The starting design was a 66-residue minibinder against an Hpt protein from Desulfovibrionaceae. Every structure and binding outcome described here was computed, and none was measured.

Target sequence: MNNLEVINKEWLDSMASTKKEFLTKLFSVFLRDEPARVSKIRVALESESMDELKFLAHSLKGAAATMGADRVREACLNLEYSARDGDKKLSMKNLAQLEHEMKLVYDFMTEFVH

Starting binder sequence: SLEDIEERLKDFAKAAIIALDYVAKKLAKEVGDSEEDKEDMEKEIEDVIEFLKNAFKDYVKDLLSQ

The predicted pose of the binder on its target:
């Protein structure tokens, strides 16, 4: 329930003090923009553009941190480190995990904004 | 009305501050002492601010199109 939640509960409880429309806007921006970033991450890895991969993973990490998506943030950190190390095989594994975690976040946010 | 727009912008700013506070608390627990760790934290903060800026700009655009 704590760090295993798709979206951190403390983050959600804090955001409960704001109007629902603002949380909905934050989720909508994430849902609109971050799938394209994940696609660019996959292209960068497939192209072995490891500096670009590191940069994109870092940017997604920031978006995840903002939204209390701690599991996505951790996946981004792991991918950032494997990209920095130039480790393509590990980066492929880490990207698969990131994509899995992103799907869980998309499902959560989509259900919330409905 | 201008007053309604101002109030909604202030309310959105409250949500942004909550997100920044969460990030600040999380990063404070992870602070390392190396120069690389400090640069990583600065870059993560920059990306958080960029996300919030884009969300705010989108929100303002929506308000002004009403």
């Amino acid at each position: 329930m704590n760090n295993l939640e798709v979206i951190n509960k403390e983050w959600l409880d804090s955001m409960a003090s704001t109007k629902k429309e603002f949380l909905t806007k934050l989720f909508s921006v994430f849902l609109r923009d971050e799938p394209a970033r994940v696609s660019k991450i996959r292209v960068a890895l497939e192209s072995e553009s490891m500096d670009e991969l590191k940069f994109l993973a870092h940017s997604l990490k920031g978006a995840a941190a903002t939204m209390g998506a701690d599991r996505v943030r951790e996946a981004c950190l792991n991918l950032e480190y494997s990209a920095r190390d130039g480790d393509k095989k590990l980066s492929m594994k880490n990207l698969a995990q990131l994509e899995h975690e992103m799907k869980l976040v998309y499902d959560f946010m989509t259900e919330f904004v409905h | 009305s201008l007053e309604d727009i101002e109030e909604r912008l202030k309310d959105f700013a409250k949500a942004a501050i909550i997100a920044l506070d969460y990030v600040a608390k999380k990063l404070a627990k992870e602070v390392g002492d190396s120069e690389e760790d400090k640069e990583d934290m600065e870059k993560e903060i920059e990306d958080v601010i960029e996300f919030l800026k884009n969300a705010f700009k989108d929100y303002v655009k929506d308000l002004l199109s009403q």

The binder laid two helices across a mostly helical surface. On helix 1, Phe12 rested against target Phe22 and Lys25, while Ala15 and Ile18 met the stretch around target Met15. On helix 2, Phe51 sat among target Val29, Phe30, Ala63, Thr66 and Met67. Salt bridges bordered this largely nonpolar center, including those from binder Asp58 to target Lys25 and Arg32. Each mutation was made on the template, meaning the best design up to that point.

## Trial 1: Phe51Lys

Phe51Lys made predicted binding much weaker. The binder's phenyl ring had occupied the hydrophobic patch around target Val29, Phe30 and Met67, and the variant could not be placed reliably. Lysine probably lost that packing while bringing a charge into nonpolar surroundings.

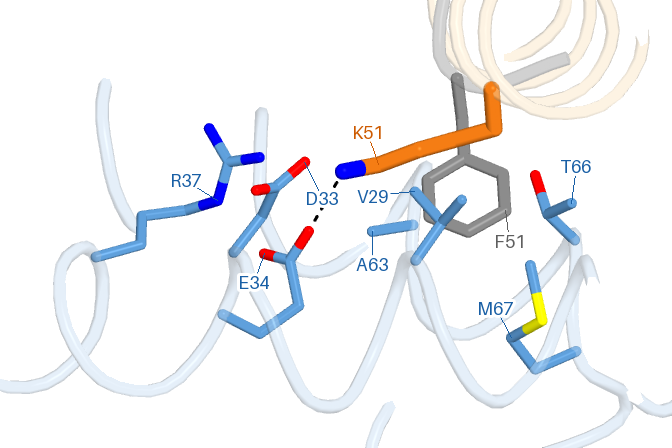
Phe51Lys is shown with the old side chain in gray, the new one in orange and target residues, including Val29, Thr66 and Met67, in blue. Throughout, dashed lines are the polar contacts of just the one model drawn; the text follows the consensus of the predictions, so the two can differ.

## Trial 2: Asp58Gln

Asp58Gln, on helix 2, was predicted to be deleterious. Glutamine lay against target Val29 and hydrogen-bonded to Arg32, but the salt bridges to target Lys25 and Arg32 were gone. A neutral amide apparently could not replace a negative charge between two basic side chains.

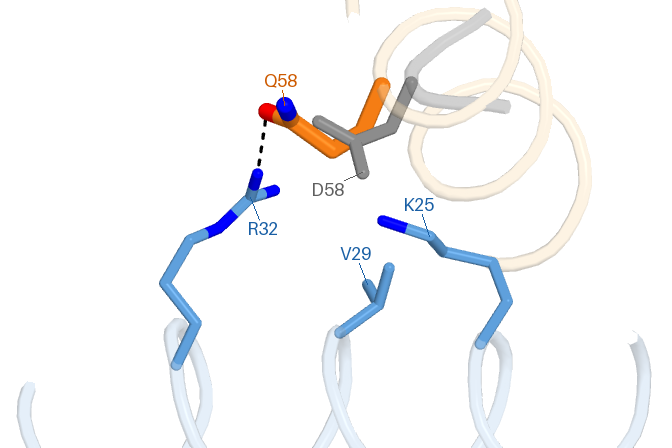
Asp58Gln is shown with target Lys25, Val29 and Arg32.

## Trial 3: Leu52Pro

With Leu52Pro, predicted binding was far weaker. Leucine had leaned on target Thr66, and no dependable binding mode emerged with proline. Lacking a backbone amide hydrogen, proline may have distorted helix 2 right beside binder Phe51.

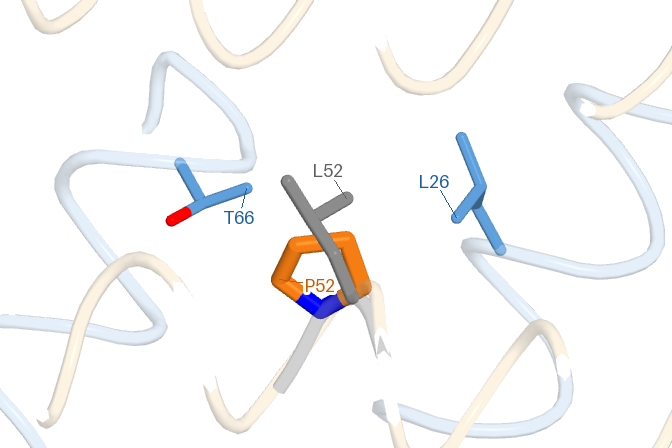
Leu52Pro appears beside target Leu26 and Thr66.

## Trial 4: Phe12Arg

Phe12Arg was predicted to be strongly deleterious. The helix 1 ring had contacted target Phe22 and Lys25, whereas the variant's placement was uncertain. Arginine was probably a poor partner for both, offering less nonpolar surface to the first and a like charge to the second.

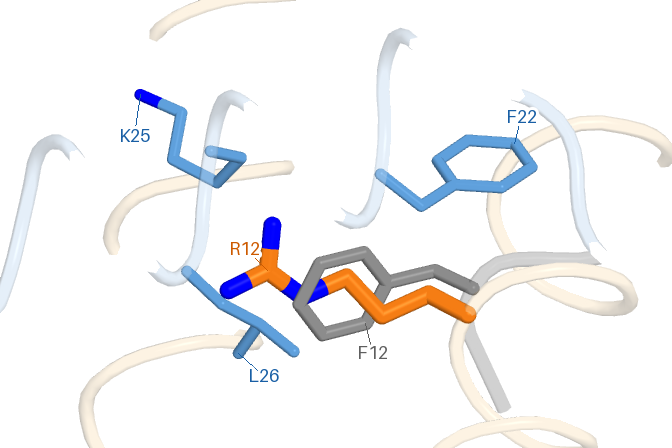
Phe12Arg is overlaid on the template's pose, with target Phe22, Lys25 and Leu26.

## Trial 5: Ala55Trp

Predicted binding fell sharply with Ala55Trp. The alanine methyl on helix 2 had fitted against target Val29. The variant gave no trustworthy complex, but a plausible reading is that the indole was too large for the gap.

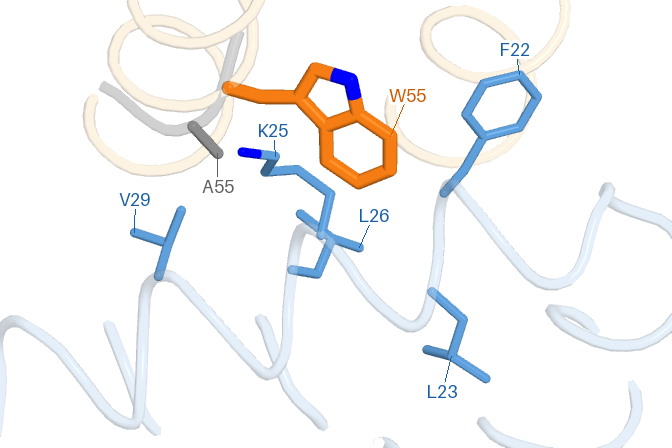
Ala55Trp is overlaid on the template's pose, near target Phe22, Leu26 and Val29.

## Trial 6: Phe51Leu

Phe51Leu left predicted binding much weaker, with no well-defined arrangement on the target. Leucine is hydrophobic, yet it probably could not span the patch from target Val29 to Met67 as the ring had. Together with the lysine result, this suggested that size and shape mattered here as well as nonpolar character.

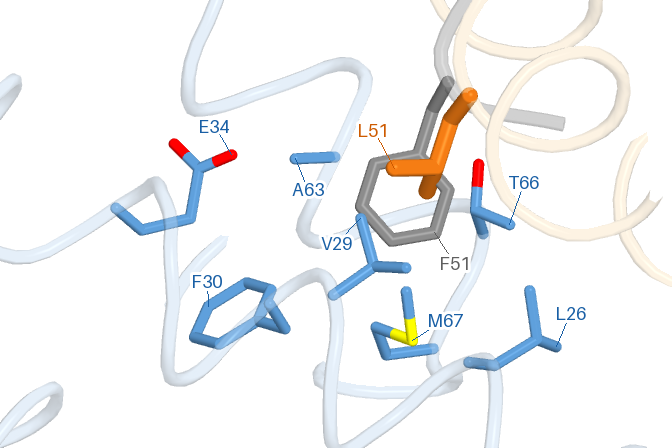
Phe51Leu is shown among target Val29, Phe30, Ala63, Thr66 and Met67.

## Trial 7: Ala55Glu

Ala55Glu was predicted to be highly deleterious, and its contacts could not be assigned with confidence. Glutamate would put both extra length and a charge where a methyl group had met target Val29. As with tryptophan, lack of room was a likely cause.

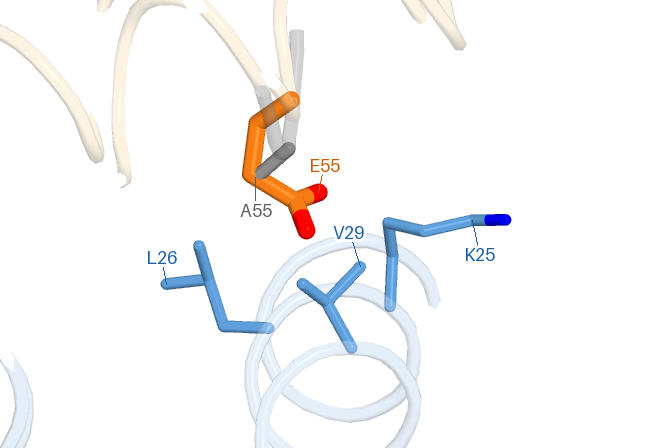
Ala55Glu is superimposed on the template's pose, with target Lys25, Leu26 and Val29.

## Trial 8: Asp58Val

Asp58Val weakened predicted binding and left the binder's position in doubt. Valine cannot form the aspartate's salt bridges to target Lys25 and Arg32, and its branched side chain suits helices poorly. Loss of charge was the simplest explanation covering both this mutation and the glutamine.

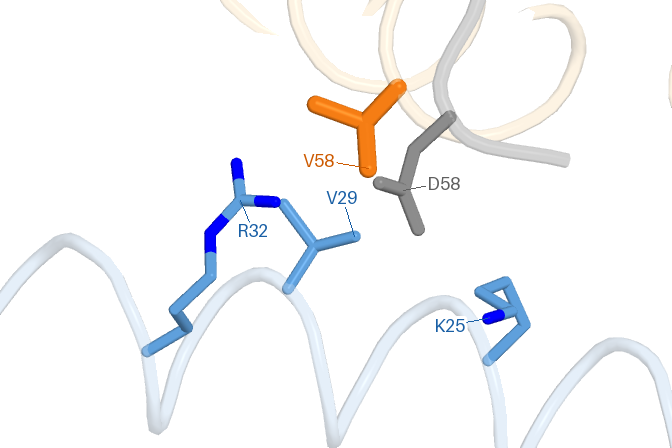
Asp58Val appears with target Lys25, Val29 and Arg32.

## Trial 9: Val23Tyr

For Val23Tyr, on helix 1, predicted binding was weaker. Valine had made a compact nonpolar contact with target Ala65, and the variant did not settle into a clear pose. The much larger phenol may have held the two surfaces apart.

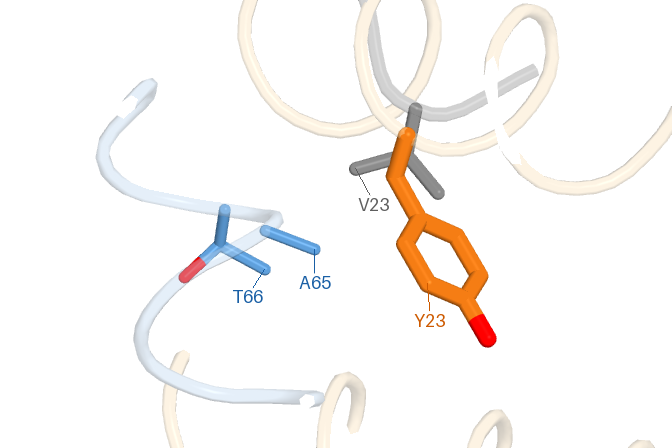
Val23Tyr is shown beside target Ala65 and Thr66.

## Trial 10: Asp47Ser

Asp47Ser was predicted to be beneficial, and the variant replaced the starting design as the template. On helix 2, aspartate had hydrogen-bonded to target His58 and rested against Ser59. Serine kept a hydrogen bond to that histidine, and the backbone of binder Lys43 gained another. The smaller, neutral side chain may have let the helix seat more closely, at a lower cost in shedding water.

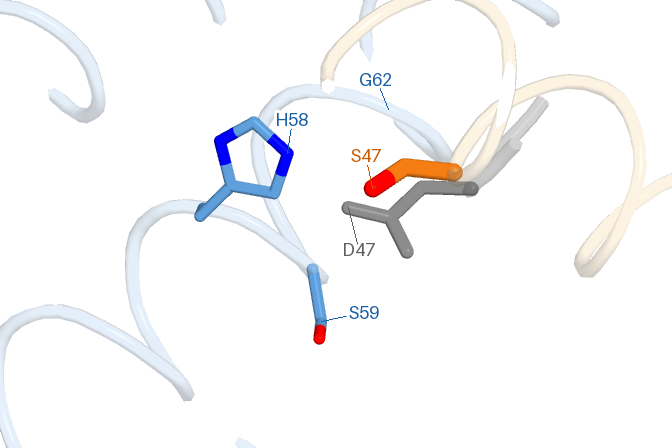
Asp47Ser is shown with target His58, Ser59 and Gly62.

## Trial 11: Lys14Gln

Lys14Gln was predicted to be neutral and was not kept. The helix 1 lysine had only grazed target Thr18, and glutamine made no lasting contact, so there seemed to be little at stake.

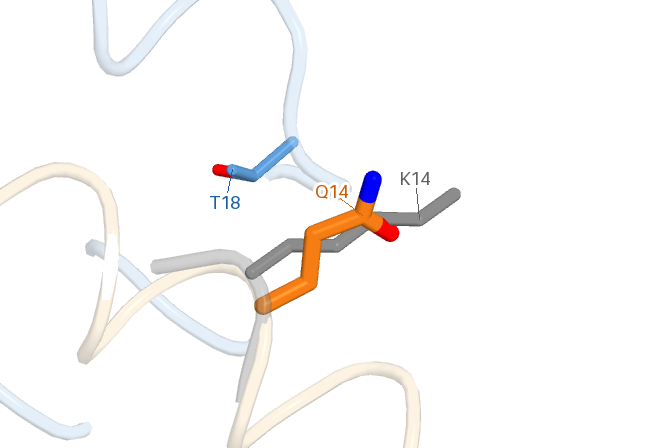
Lys14Gln appears near target Thr18.

## Trial 12: Glu44Trp

Glu44Trp greatly weakened predicted binding. The helix 2 glutamate had lain against target Lys61 and Arg73, forming a salt bridge with the latter. No reliable complex was obtained with tryptophan, which presumably crowded this basic patch as well as removing its charge partner.

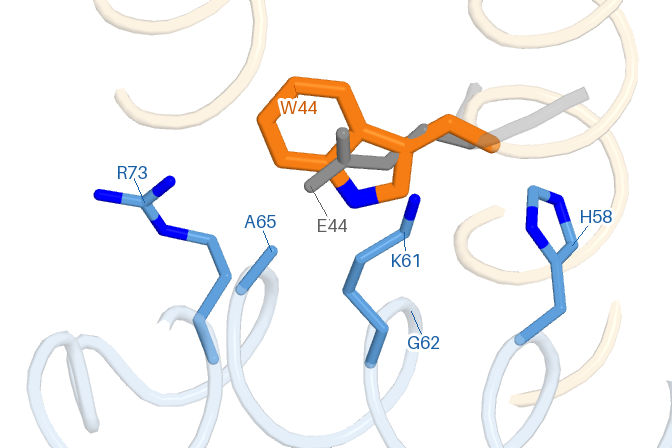
Glu44Trp is shown with target His58, Lys61, Ala65 and Arg73.

## Trial 13: Asp40Asn

Asp40Asn left predicted binding about the same, and the template stood. This helix 2 aspartate had brushed target His58 and Tyr81, and asparagine made similarly faint contact with target His58 and Glu80. Although the aspartate had been near the like charge of target Glu80 in the starting design, neutralizing it brought no evident gain.

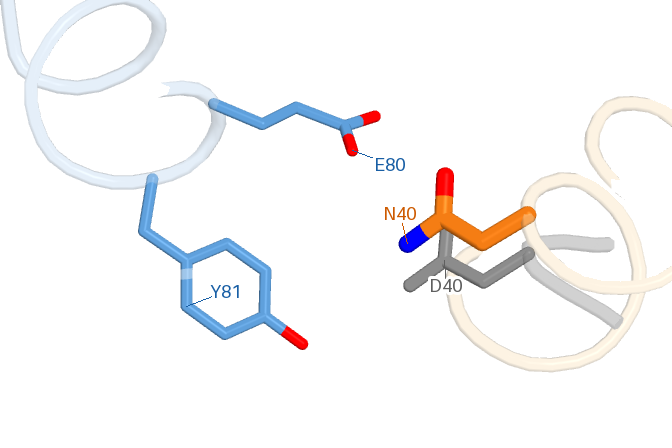
Asp40Asn appears beside target Glu80 and Tyr81.

## Trial 14: Ala55Asp

With Ala55Asp, predicted binding was much weaker. In this template the alanine made only light contact with target Lys25, Leu26 and Val29, and the variant could not be positioned with any certainty. All three replacements were larger than alanine, which pointed to a tight space. Aspartate may also have been costly to bury and unfavorable for the helix.

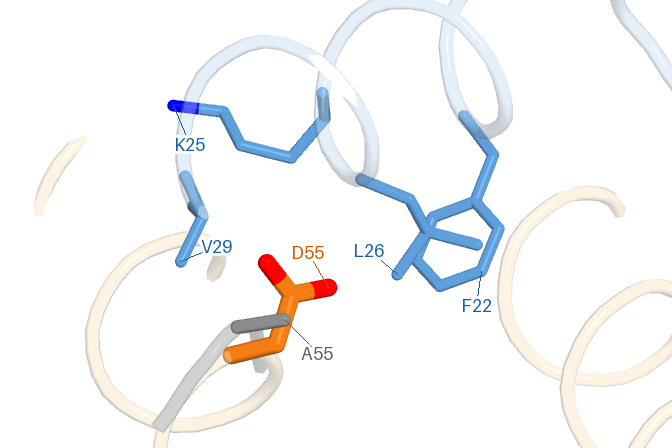
Ala55Asp is overlaid on the template's pose, with target Phe22, Lys25, Leu26 and Val29.

## Trial 15: Ala15Asp

Ala15Asp made predicted binding stronger and was carried forward. Alanine had touched target Thr18, whereas aspartate reached target Lys19 in the same loop and the nearby Phe22. Binder Ala16 and Ala19 also gained contact with target Phe22, as did binder Val48 with target Thr66. In exchange, binder Ile18 left target Ser14, and binder Tyr22 lost its packing against target Asn8 and its hydrogen bond to target Asp70. The benefit may have come from helix 1 settling around target Phe22, helped by an acidic group near the loop's lysine.

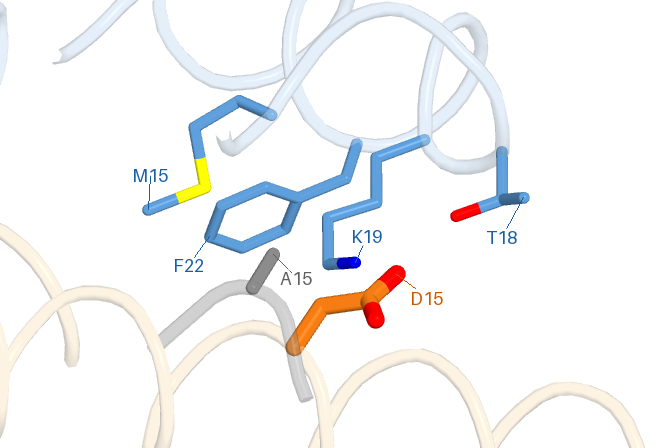
Ala15Asp is shown with target Met15, Thr18, Lys19 and Phe22.

## Trial 16: Ile18Lys

Ile18Lys was predicted to be beneficial and joined the template. The helix 1 isoleucine had only skimmed target Met15 and Lys19. Lysine lay along target Met15 and hydrogen-bonded to Ser17, so a long aliphatic stem with a polar tip appeared to suit this edge of the site.

Binder Asp15 also gained contact with target Thr18 and a hydrogen bond to the backbone of target Lys19, while binder Tyr22 met target Glu10. These gains apparently outweighed the packing lost between binder Val48 and target Thr66, and between binder Phe51 and target Leu26.

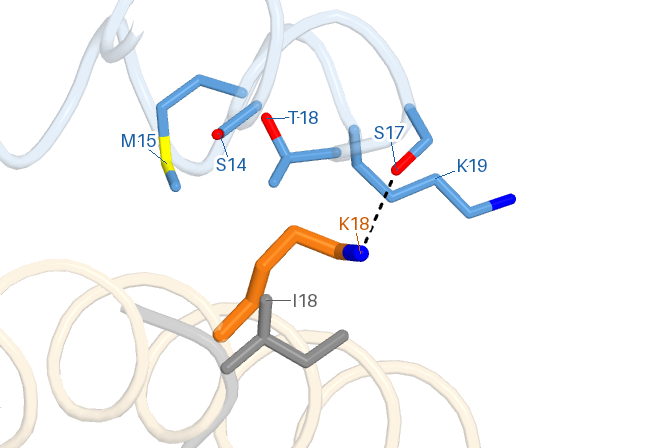
Ile18Lys appears with target Ser14, Met15, Ser17, Thr18 and Lys19.

## Trial 17: Asp40Glu

Predicted binding was essentially unchanged by Asp40Glu, which was not retained. Neither acid held a steady contact with the target. A salt bridge between binder Glu36 and target Arg84 disappeared, suggesting that this outlying pair contributed little.

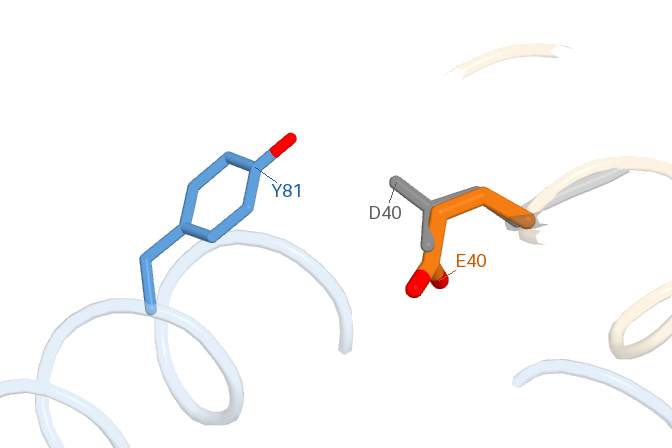
Asp40Glu is shown near target Tyr81.

## Trial 18: Glu6Lys

Glu6Lys was predicted to be neutral, leaving the template as it was. Neither side chain engaged the target from this helix 1 position, which probably explained why even a charge reversal was tolerated.

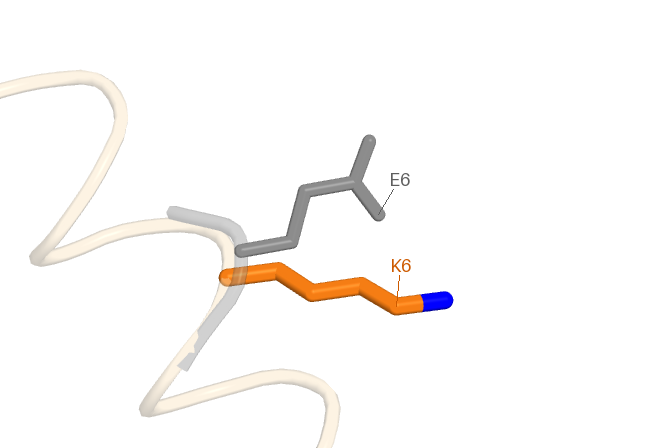
Glu6Lys is shown with no target residue close enough to be drawn.

## The best design and the target's preferences

The best design in the series carried Asp47Ser, Ala15Asp and Ile18Lys. Its predicted binding was much stronger than that of the starting design, and its interface was modelled with confidence.

Final binder sequence: SLEDIEERLKDFAKDAIKALDYVAKKLAKEVGDSEEDKEDMEKEIESVIEFLKNAFKDYVKDLLSQ

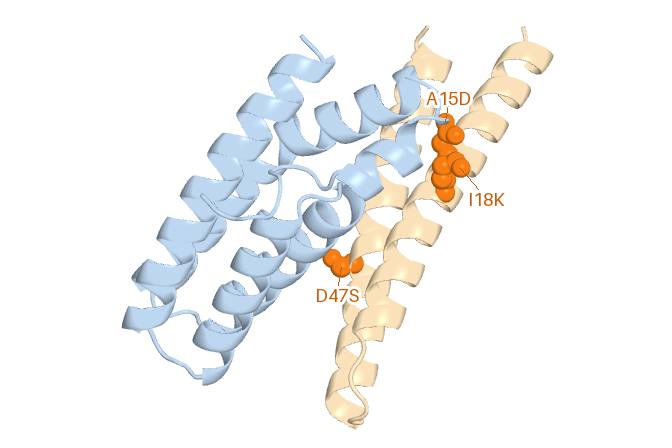
The final complex is shown with the target in pale blue, the binder in pale orange and the side chains that differ from the start as orange spheres.

The predictions favored a nonpolar center built on binder Phe51, in the patch around target Phe30 and Met67, and binder Phe12, against target Phe22. Even leucine was a poor substitute at position 51. Around these rings, the binder did best with a small alanine at 55, a compact valine at 23 and a helix-compatible leucine at 52.

At the rim, the predictions favored acidic side chains at binder position 58, facing target Lys25 and Arg32, and at 44, facing target Arg73, although only tryptophan was tried in the latter's place. A small hydrogen-bonding serine at binder position 47 suited target His58 and Ser59. The target loop from Ser17 to Lys19 was best met by polar partners, with aspartate at binder position 15 and lysine at 18.

The mutations tried at binder positions 6, 14 and 40 made little predicted difference. The changes to avoid, on these predictions, were replacing either central ring, adding bulk at 23 or 55, putting proline in the middle of helix 2, and removing the acids at 44 and 58.